Engineer: The target is the m7GpppX diphosphatase from Ascomycota, with this sequence: MASDEAHDLTSVESVQLIRQFQFEKVLNHDTRSKSINILGTINSTPAIVTAEKTAFAAHDEAAIANLLTVENGFPSIRLLDRNDIYRWYMAVLVQDLETSPGAKVSLIWPATKTHVEKYGKQRRRVIRETPELYRKILLPYIEKMRGDRIQWVYNILSHKVEADRIVYENPDPQQGFILLPDLKWDRTTMDSVYLVAIVHRRDIASIRDLNKSHIAWLKSVHSEIIQAATQTYTVISATQLRVYVHYLPSYYHFHIHVTNVEHDAGDGAAVGKAIMLSDLIARLEEMSDEVYGFANSTFTYLLGENSELWKDAYASVID

The starting minibinder is: MDIKELILRFKLELDDDDEDLTVEEYMDLIMKYFKSPDLAKIIKEHGLTIEEFEEAFEEFFNER

The predicted pose of the binder on its target:
């Protein structure tokens, strides 16, 4: 009923609808993105409003050149303090709905319990995954996350889809890989280069499947990645590339991330997620274990409390 | 490959770098990338219009 009513509203009615919002509580406030998610009601039905302050248009040099003018930048500016050659100000930025809006705002009405969970802050835990926890908890989880869930990977590897996006391929079924752009890269900004290397072999789901017998292969893949990337994108030198893997990965077919060091990869490059491939190779070289490799290692990573892995497995073991 | 598998592919690739994204954040990234020749081409290869993909993506995230 309420979702049918929300679907049928005109543009004018939709603008007026958000003004009826009755605030209840803050679900999340992210100071990094300068955004807020709030819960409330409209017509006694749950609603979520999100608001995010807009960024400066740094790519528009004309707008930046006029930033200090009254008409086109800071109509109000006040000196807060001065110390020698330094001056600090507080300013009001010019705002216009069409050319310089102050915020992006969204409304979800009706909001479900699932929406409330997703728009709240997800707390994180540090997980110290011993070999015993890997075998008990992660292995069963990983088996569920393969098969049909990663069929799209196999379609790429077989050239069924996205073949014209391949930057480089070593077609060897055991030693080879496909290198292609990550979907998040615009293909033109070289400071933001982002490639993914997807290995052809299907027996490596994650770093947990690596051992000393893989060292020569990993070194070859690493070298080929660097050569292919720098030969394709000649403005980038080898030392400007990060080559890393995830633990935990978002999908369980071994793949390697390749980014320009200037690229802001967010949480994807953070401690507790990203591990440099060269550091993994060195760790295998230094390891005394000739048989099990990383299956007998301990890894520490971040895990969100909303994840299936936390809720269904780790929460009962750790808490 | 059906439309749900394509949505899962994009979700998993976005999740690699940013955990805990909201529906709006996913849609903002997708809208940013709709002007990319890569996204439009992949959607077309699966027999979909961009509008069909957008609607399915929102529906996937609005499940209860």
């Amino acid at each position: 009923m309420a979702s049918d009513e929300a679907h049928d509203l005109t543009s004018v009615e939709s603008v007026q609808l958000i003004r009826q919002f009755q605030f209840e509580k803050v679900l999340n406030h992210d100071t990094r993105s300068k955004s807020i998610n709030i819960l409330g009601t409209i017509n006694s039905t749950p609603a979520i409003v999100t608001a995010e302050k807009t960024a400066f248009a740094a790519h528009d040099e004309a707008a930046i050149a006029n930033l200090l003018t009254v008409e086109n930048g800071f109509p109000s500016i006040r000196l807060l303090d001065r110390n020698d050659i330094y001056r600090w100000y507080m300013a009001v930025l010019v705002q216009d709905l069409e050319t310089s809006p102050g915020a992006k705002v969204s409304l979800i009405w009706p909001a479900t319990k699932t929406h409330v969970e997703k728009y709240g802050k997800q707390r994180r835990r540090v997980i110290r995954e011993t070999p015993e926890l890997y075998r008990k908890i992660l292995l069963p989880y990983i088996e569920k996350m393969r098969g049909d869930r990663i069929q799209w990977v196999y379609n790429i590897l077989s050239h069924k889809v996205e073949a014209d996006r391949i930057v480089y391929e070593n077609p060897d079924p055991q030693q080879g890989f496909i290198l292609l752009p990550d979907l998040k890269w615009d293909r033109t900004t070289m400071d933001s280069v982002y490639l993914v290397a997807i290995v052809h072999r299907r027996d490596i789901a994650s770093i947990r499947d690596l051992n000393k017998s893989h060292i020569a292969w990993l070194k070859s893949v690493h070298s080929e990645i660097i050569q292919a990337a720098t030969q394709t994108y000649t403005v980038i030198s080898a030392t400007q590339l990060r080559v890393y893997v995830h633990y935990l990965p978002s999908y369980y077919h071994f793949h390697i991330h390749v980014t320009n060091v200037e690229h802001d990869a967010g949480d994807g490059a953070a401690v507790g997620k990203a591990i440099m491939l060269s550091d993994l190779i060195a760790r295998l070289e230094e390891m005394s274990d000739e048989v099990y490799g990383f299956a007998n290692s301990t890894f520490t990573y971040l895990l969100g409390e909303n994840s299936e892995l936390w809720k269904d497995a780790y929460a009962s073991v750790i808490d | 490959m059906d439309i749900k598998e394509l949505i899962l592919r994009f979700k998993l690739e976005l999740d690699d770098d940013d955990e805990d994204l909201t529906v709006e954040e996913y849609m903002d990234l997708i809208m940013k990338y709709f002007k990319s020749p890569d996204l439009a081409k992949i959607i077309k290869e699966h027999g979909l219009t961009i509008e069909e993909f957008e609607e399915a993506f929102e529906e996937f995230f609005n499940e209860r």

Analyst: All structures and outcomes here are computed predictions, untested by experiment.

Engineer: What happens with binder Glu13 to Pro, Glu19 to Lys, Asp28 to His and Ile42 to Val together?

Analyst: The predicted loss is large, so none is kept. The model cannot place this candidate reliably. In the parent sequence, Glu13 hydrogen-bonds to target Leu183 and Lys184, and Asp28 pairs with target Lys104. Proline may distort helix 1, but no edit can be blamed individually.

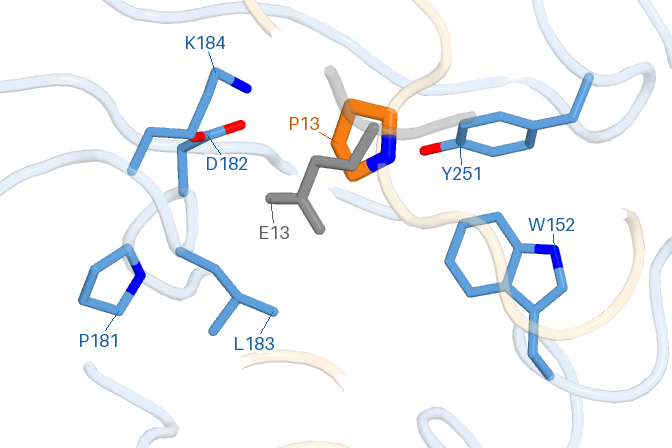
Glu13 to Pro near target Asp182, Leu183 and Lys184, with the old side chain gray, the new orange and the target blue. Here and below, any dashes link polar atoms that lie close in one sampled model; the discussion ignores those that don't recur across predictions.

Engineer: What about Glu24 to Asn, in helix 2?

Analyst: Predicted binding is unchanged, and Glu24 stays. Both side chains only graze target Ser106 and Tyr119, with asparagine also brushing Thr50, so little seems at stake.

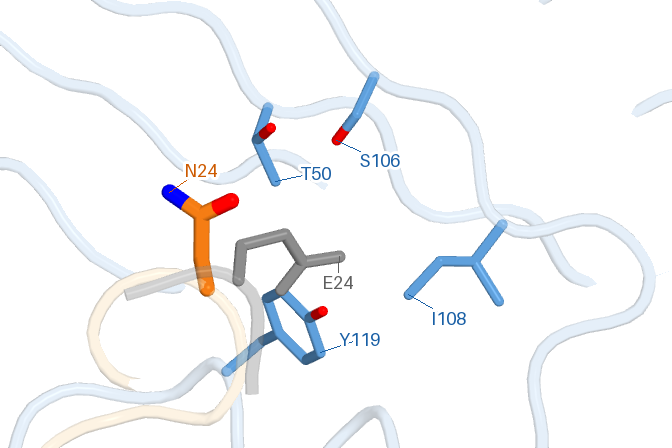
Glu24 to Asn beside target Thr50, Ser106 and Tyr119.

Engineer: And Asp38 to Trp, in helix 3?

Analyst: The modelled interface holds level, so Asp38 remains. Tryptophan gives up salt bridges to target Arg165 and Arg187 but still rests against Arg165. New contacts from binder Glu5 and Glu24 may compensate.

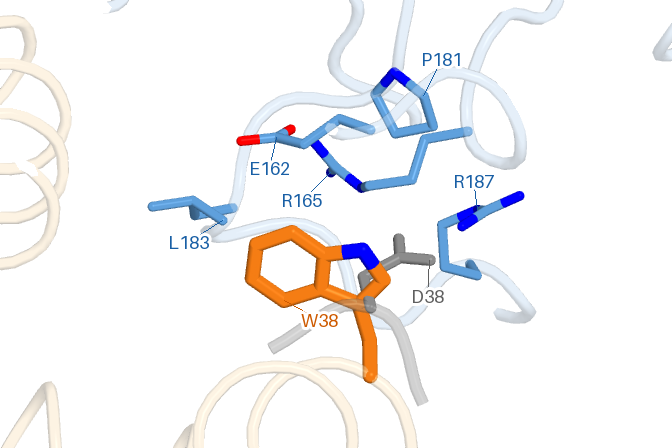
Asp38 to Trp near target Arg165 and Arg187.

Engineer: How do Leu12 to Phe, Asp16 to Asn, Glu24 to Arg and Lys41 to Phe fare together?

Analyst: They bring no predicted change and are dropped. Phe12 extends its reach from target Tyr251 to Met145 and Trp152, while Asn16 keeps a hydrogen bond to target Ser250. Arg24 lies against target Tyr119, but salt bridges to target Asp164 and Lys104 disappear. Gains and losses may cancel.

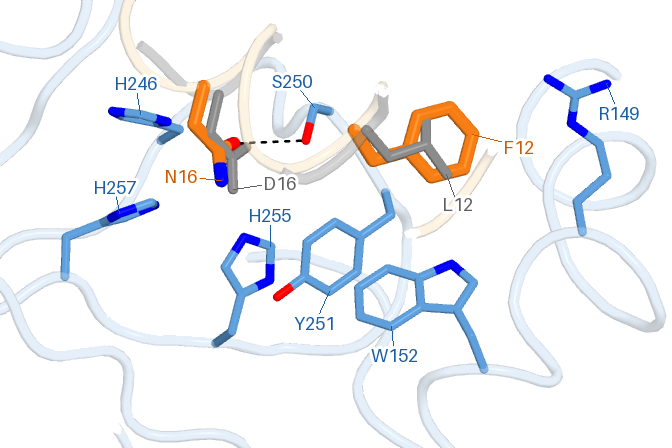
Asp16 to Asn and Leu12 to Phe among target Trp152, His246, Ser250 and Tyr251.

Engineer: What does Phe10 to Met do in helix 1?

Analyst: The candidate is about as likely to bind, by the model, and is not adopted. Methionine has less contact with target Leu183 than the ring does, but binder Ser36 and Ile42 now engage that residue, perhaps making up the difference.

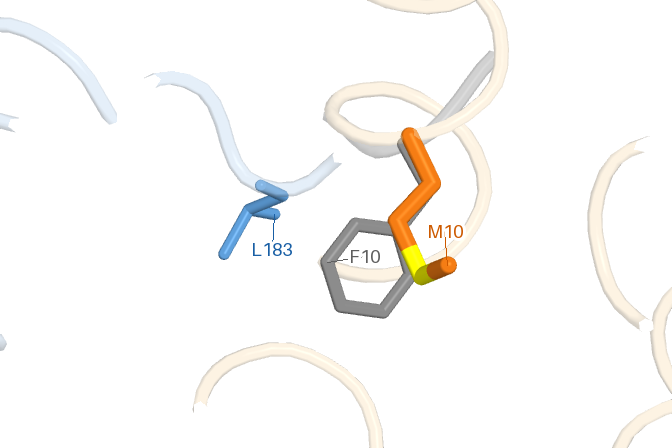
Phe10 to Met beside target Leu183.

Engineer: And Phe10 to Leu?

Analyst: Again the prediction holds steady, and Phe10 stays. Leucine also only skims target Leu183, and binder Glu13 loses its hydrogen bond to that residue's backbone. The ring appears dispensable when another hydrophobic side chain replaces it.

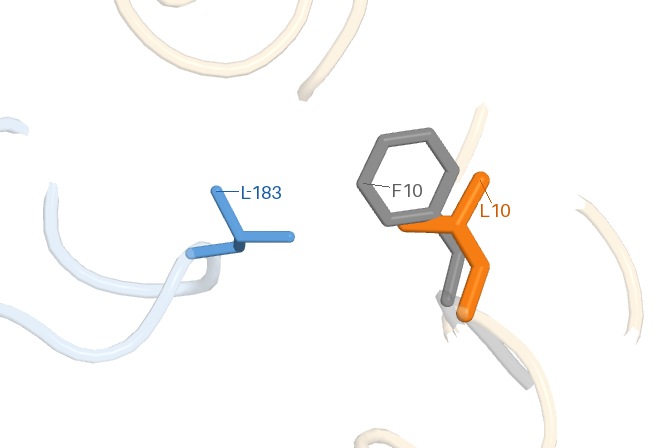
Phe10 to Leu beside target Leu183.

Engineer: What about Leu8 to Trp, in the same helix?

Analyst: That is a predicted gain, and it enters the parent sequence. Both residues lie against target Arg149, but a broad aromatic ring plausibly covers arginine's long side chain and flat charged tip better. Binder Glu5 also picks up contact with target Gln151.

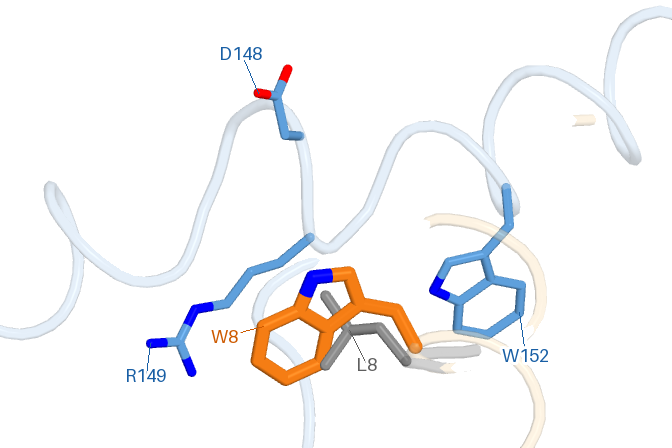
Leu8 to Trp near target Asp148, Arg149 and Trp152.

Engineer: How does Glu5 to Asn do, a turn earlier?

Analyst: It leaves predicted binding where it is, so Glu5 is retained. The shorter, neutral side chain still meets target Gln151, suggesting that this contact needs no charge.

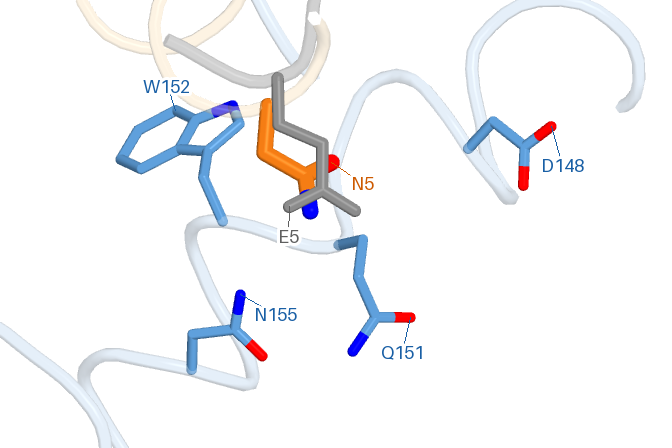
Glu5 to Asn near target Gln151, Trp152 and Asn155.

Engineer: What does Glu24 to Asn do with Trp8 present?

Analyst: There is no predicted gain or loss, and it is set aside. Here Glu24 hydrogen-bonds to target Thr50 and Ser106, whereas asparagine bonds to target Tyr119, apparently an even trade. Binder Phe61 also loses its packing against target Lys118.

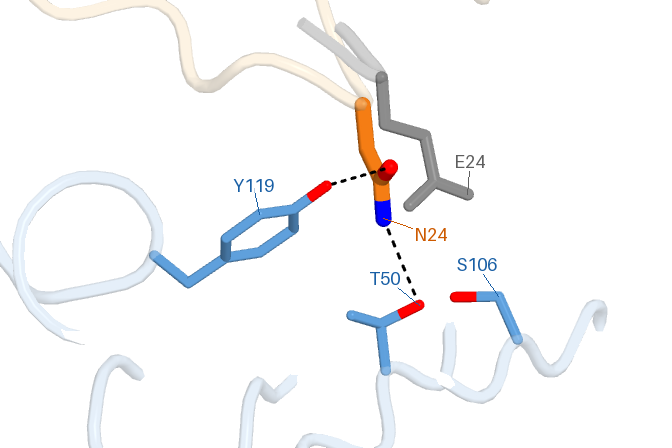
Glu24 to Asn among target Thr50, Ser106 and Tyr119.

Engineer: And Tyr33 to Met, further along helix 2?

Analyst: The modelled interface is no better or worse, so Tyr33 stays. Methionine preserves the contact with target Lys184 and adds Leu183. A flexible nonpolar chain seems to serve as well as a ring.

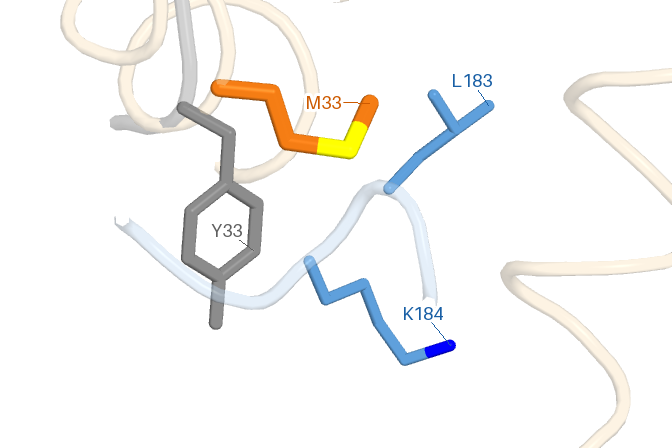
Tyr33 to Met beside target Leu183 and Lys184.

Engineer: What comes of Ser36 to Tyr, in the following loop?

Analyst: The modelled interface improves, and Tyr36 is carried forward. Serine hardly reaches target Leu183 and Trp185, whereas tyrosine lies along Lys184, Trp185 and Asp186. Binder Pro37 also settles against target Asp186 and Arg187. The larger side chain probably fills unused space beside this target loop.

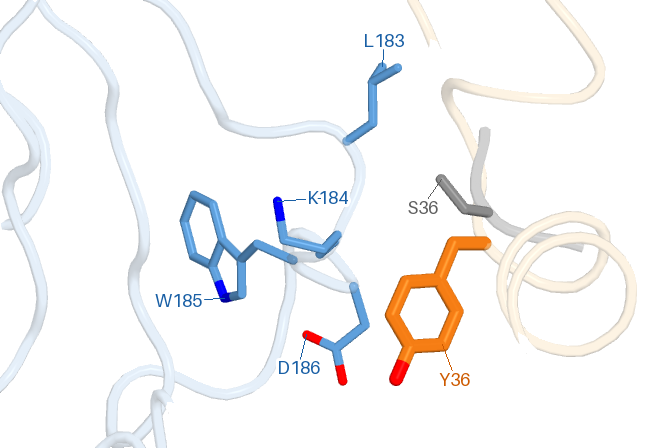
Ser36 to Tyr along target Leu183, Lys184, Trp185 and Asp186.

Engineer: What about combining Lys4 to Arg, Val23 to Glu, His46 to Arg and Phe61 to Leu?

Analyst: The set is predicted to improve binding, and all four join the parent sequence. Arg46 reaches target Val161, which histidine only grazes, and binder Asp38 gains contact with target Leu183. However, position 4 loses its salt bridge to target Asp148, position 61 loses a backbone hydrogen bond to target Lys118, and position 23 stays peripheral. The contacts do not clearly explain the gain, and no edit can take sole credit.

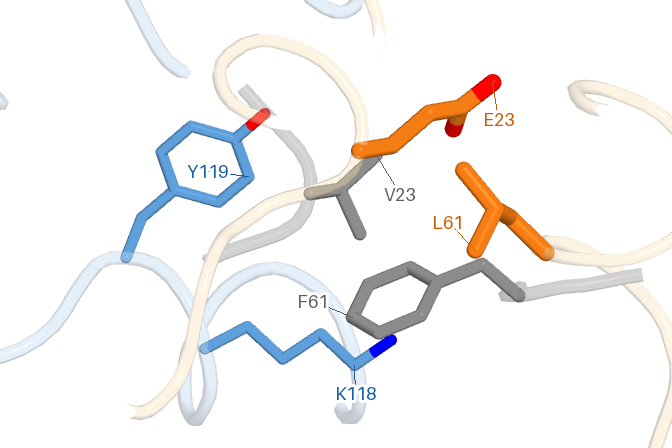
Val23 to Glu and Phe61 to Leu near target Lys118 and Tyr119.

Engineer: How does Glu13 to Gln fare?

Analyst: Predicted binding is much the same, and Glu13 is kept. Glutamine preserves the hydrogen bonds to target Leu183 and Lys184. It removes a like-charge pairing with target Asp182 but also loses packing there. Hydrogen bonding may matter more here than charge.

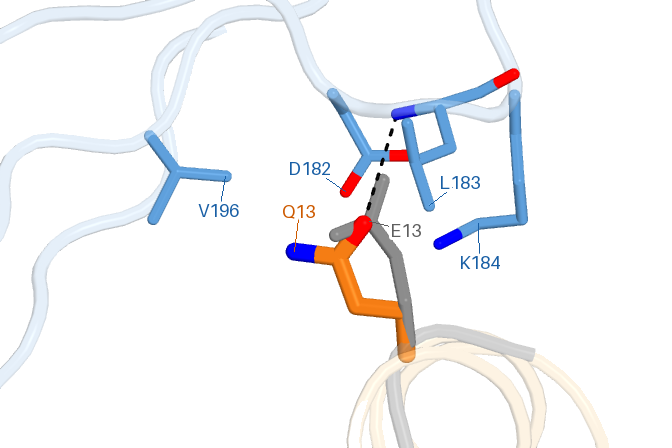
Glu13 to Gln beside target Asp182, Leu183 and Lys184.

Engineer: And Glu5 to Tyr, Arg9 to Leu, Glu19 to Lys and Glu24 to Leu together?

Analyst: The candidate is far less likely to bind, by the model, and is discarded. No dependable bound arrangement emerges. The edits remove side chains that hydrogen-bond to target Asn155, Thr50 and Ser106, along with salt bridges from Arg9 to target Glu162 and from Glu19 to target Lys273. Both candidates with Lys19 fare badly, but neither isolates it.

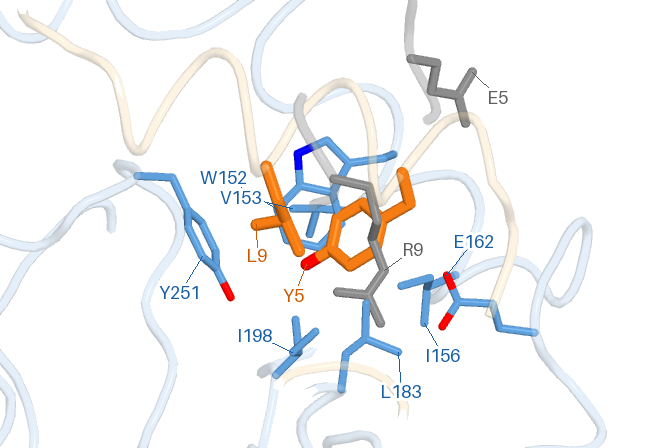
Arg9 to Leu and Glu5 to Tyr, overlaid on the parent sequence's pose, near target Trp152, Ile156 and Glu162.

Engineer: What about Arg9 to Lys alone?

Analyst: The modelled interface deteriorates sharply, so Arg9 stays. Lysine keeps the salt bridge to target Glu162 and the contact with Trp152, but loses Ile156 and Leu183. The binder shifts, and its Glu13 no longer bonds to the backbone of target Leu183. Charge alone appears insufficient, and arginine's reach and flat tip probably help set the pose.

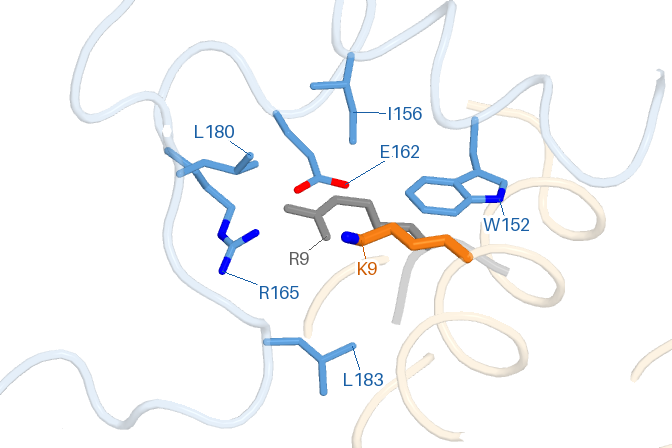
Arg9 to Lys among target Trp152, Ile156, Glu162 and Leu183.

Engineer: And Glu45 to Lys, in helix 3?

Analyst: It is predicted to impair binding severely and is left out. Locally it looks attractive, since a like-charge pairing with target Asp164 becomes a salt bridge. Elsewhere, binder Asp16 gains hydrogen bonds to target His246 and Ser250, but binder Asp17 and Glu19 lose their backbone bonds to target Asp267. That rearrangement may be the cost, though the local contacts cannot explain the loss.

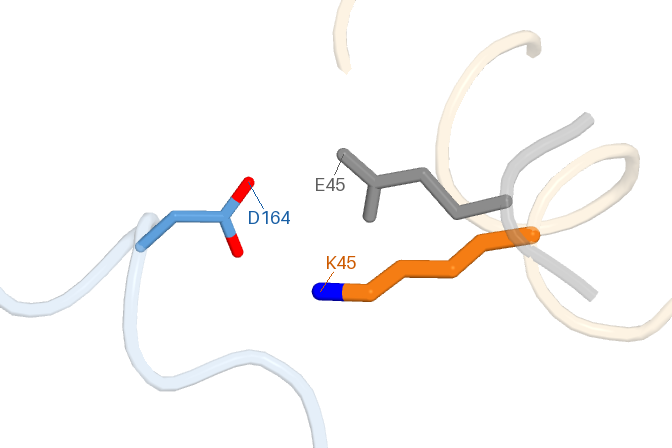
Glu45 to Lys beside target Asp164.

Engineer: What does Glu24 to Asn do in the current parent sequence?

Analyst: The prediction hardly moves, and Glu24 remains. Asparagine keeps the hydrogen bonds to target Thr50 and Ser106 and adds packing and a backbone bond with Tyr119. Extra contacts evidently need not bring a predicted gain.

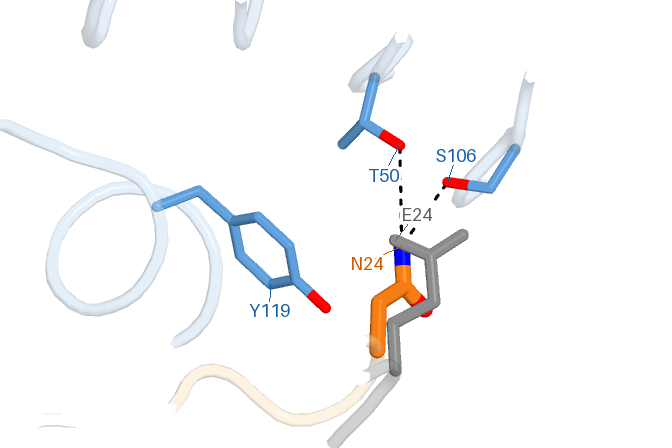
Glu24 to Asn near target Thr50, Ser106 and Tyr119.

Engineer: Which design comes out best overall?

Analyst: It carries Leu8 to Trp, Ser36 to Tyr, Lys4 to Arg, Val23 to Glu, His46 to Arg and Phe61 to Leu. The predicted gain over the start is large, and the interface is modelled with confidence. Its sequence is: MDIRELIWRFKLELDDDDEDLTEEEYMDLIMKYFKYPDLAKIIKERGLTIEEFEEAFEEFLNER

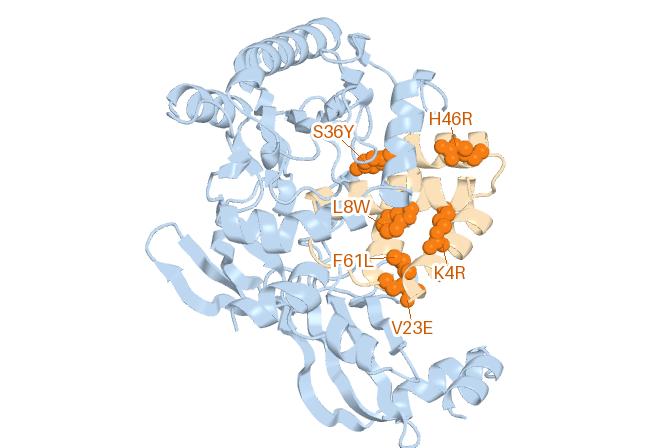
The final complex, with the target pale blue, the binder pale orange and side chains that differ from the start as orange spheres.

Engineer: What does this target want from a binder?

Analyst: The predictions favor large aromatics at binder position 8, against target Arg149, and position 36, along target Lys184 to Asp186. They favor arginine at 9, spanning target Trp152, Ile156, Glu162 and Leu183, and a hydrogen-bonding glutamate or glutamine at 13.

The modelled interface also rests on binder Asp16 at target Ser250, Asp17 at target Lys184 and Tyr194, and Glu19 at target Asp267 and Lys273, though none is edited alone. Binder positions 10 and 33 accept other hydrophobic side chains, 5 and 24 accept asparagine, and 38 tolerates losing its charge.

The predictions argue against lysine at 9 or 45, however sensible the charges look. Proline at 13, lysine at 19 and leucine at 9 also warrant caution, although the evidence against them comes only from combined edits.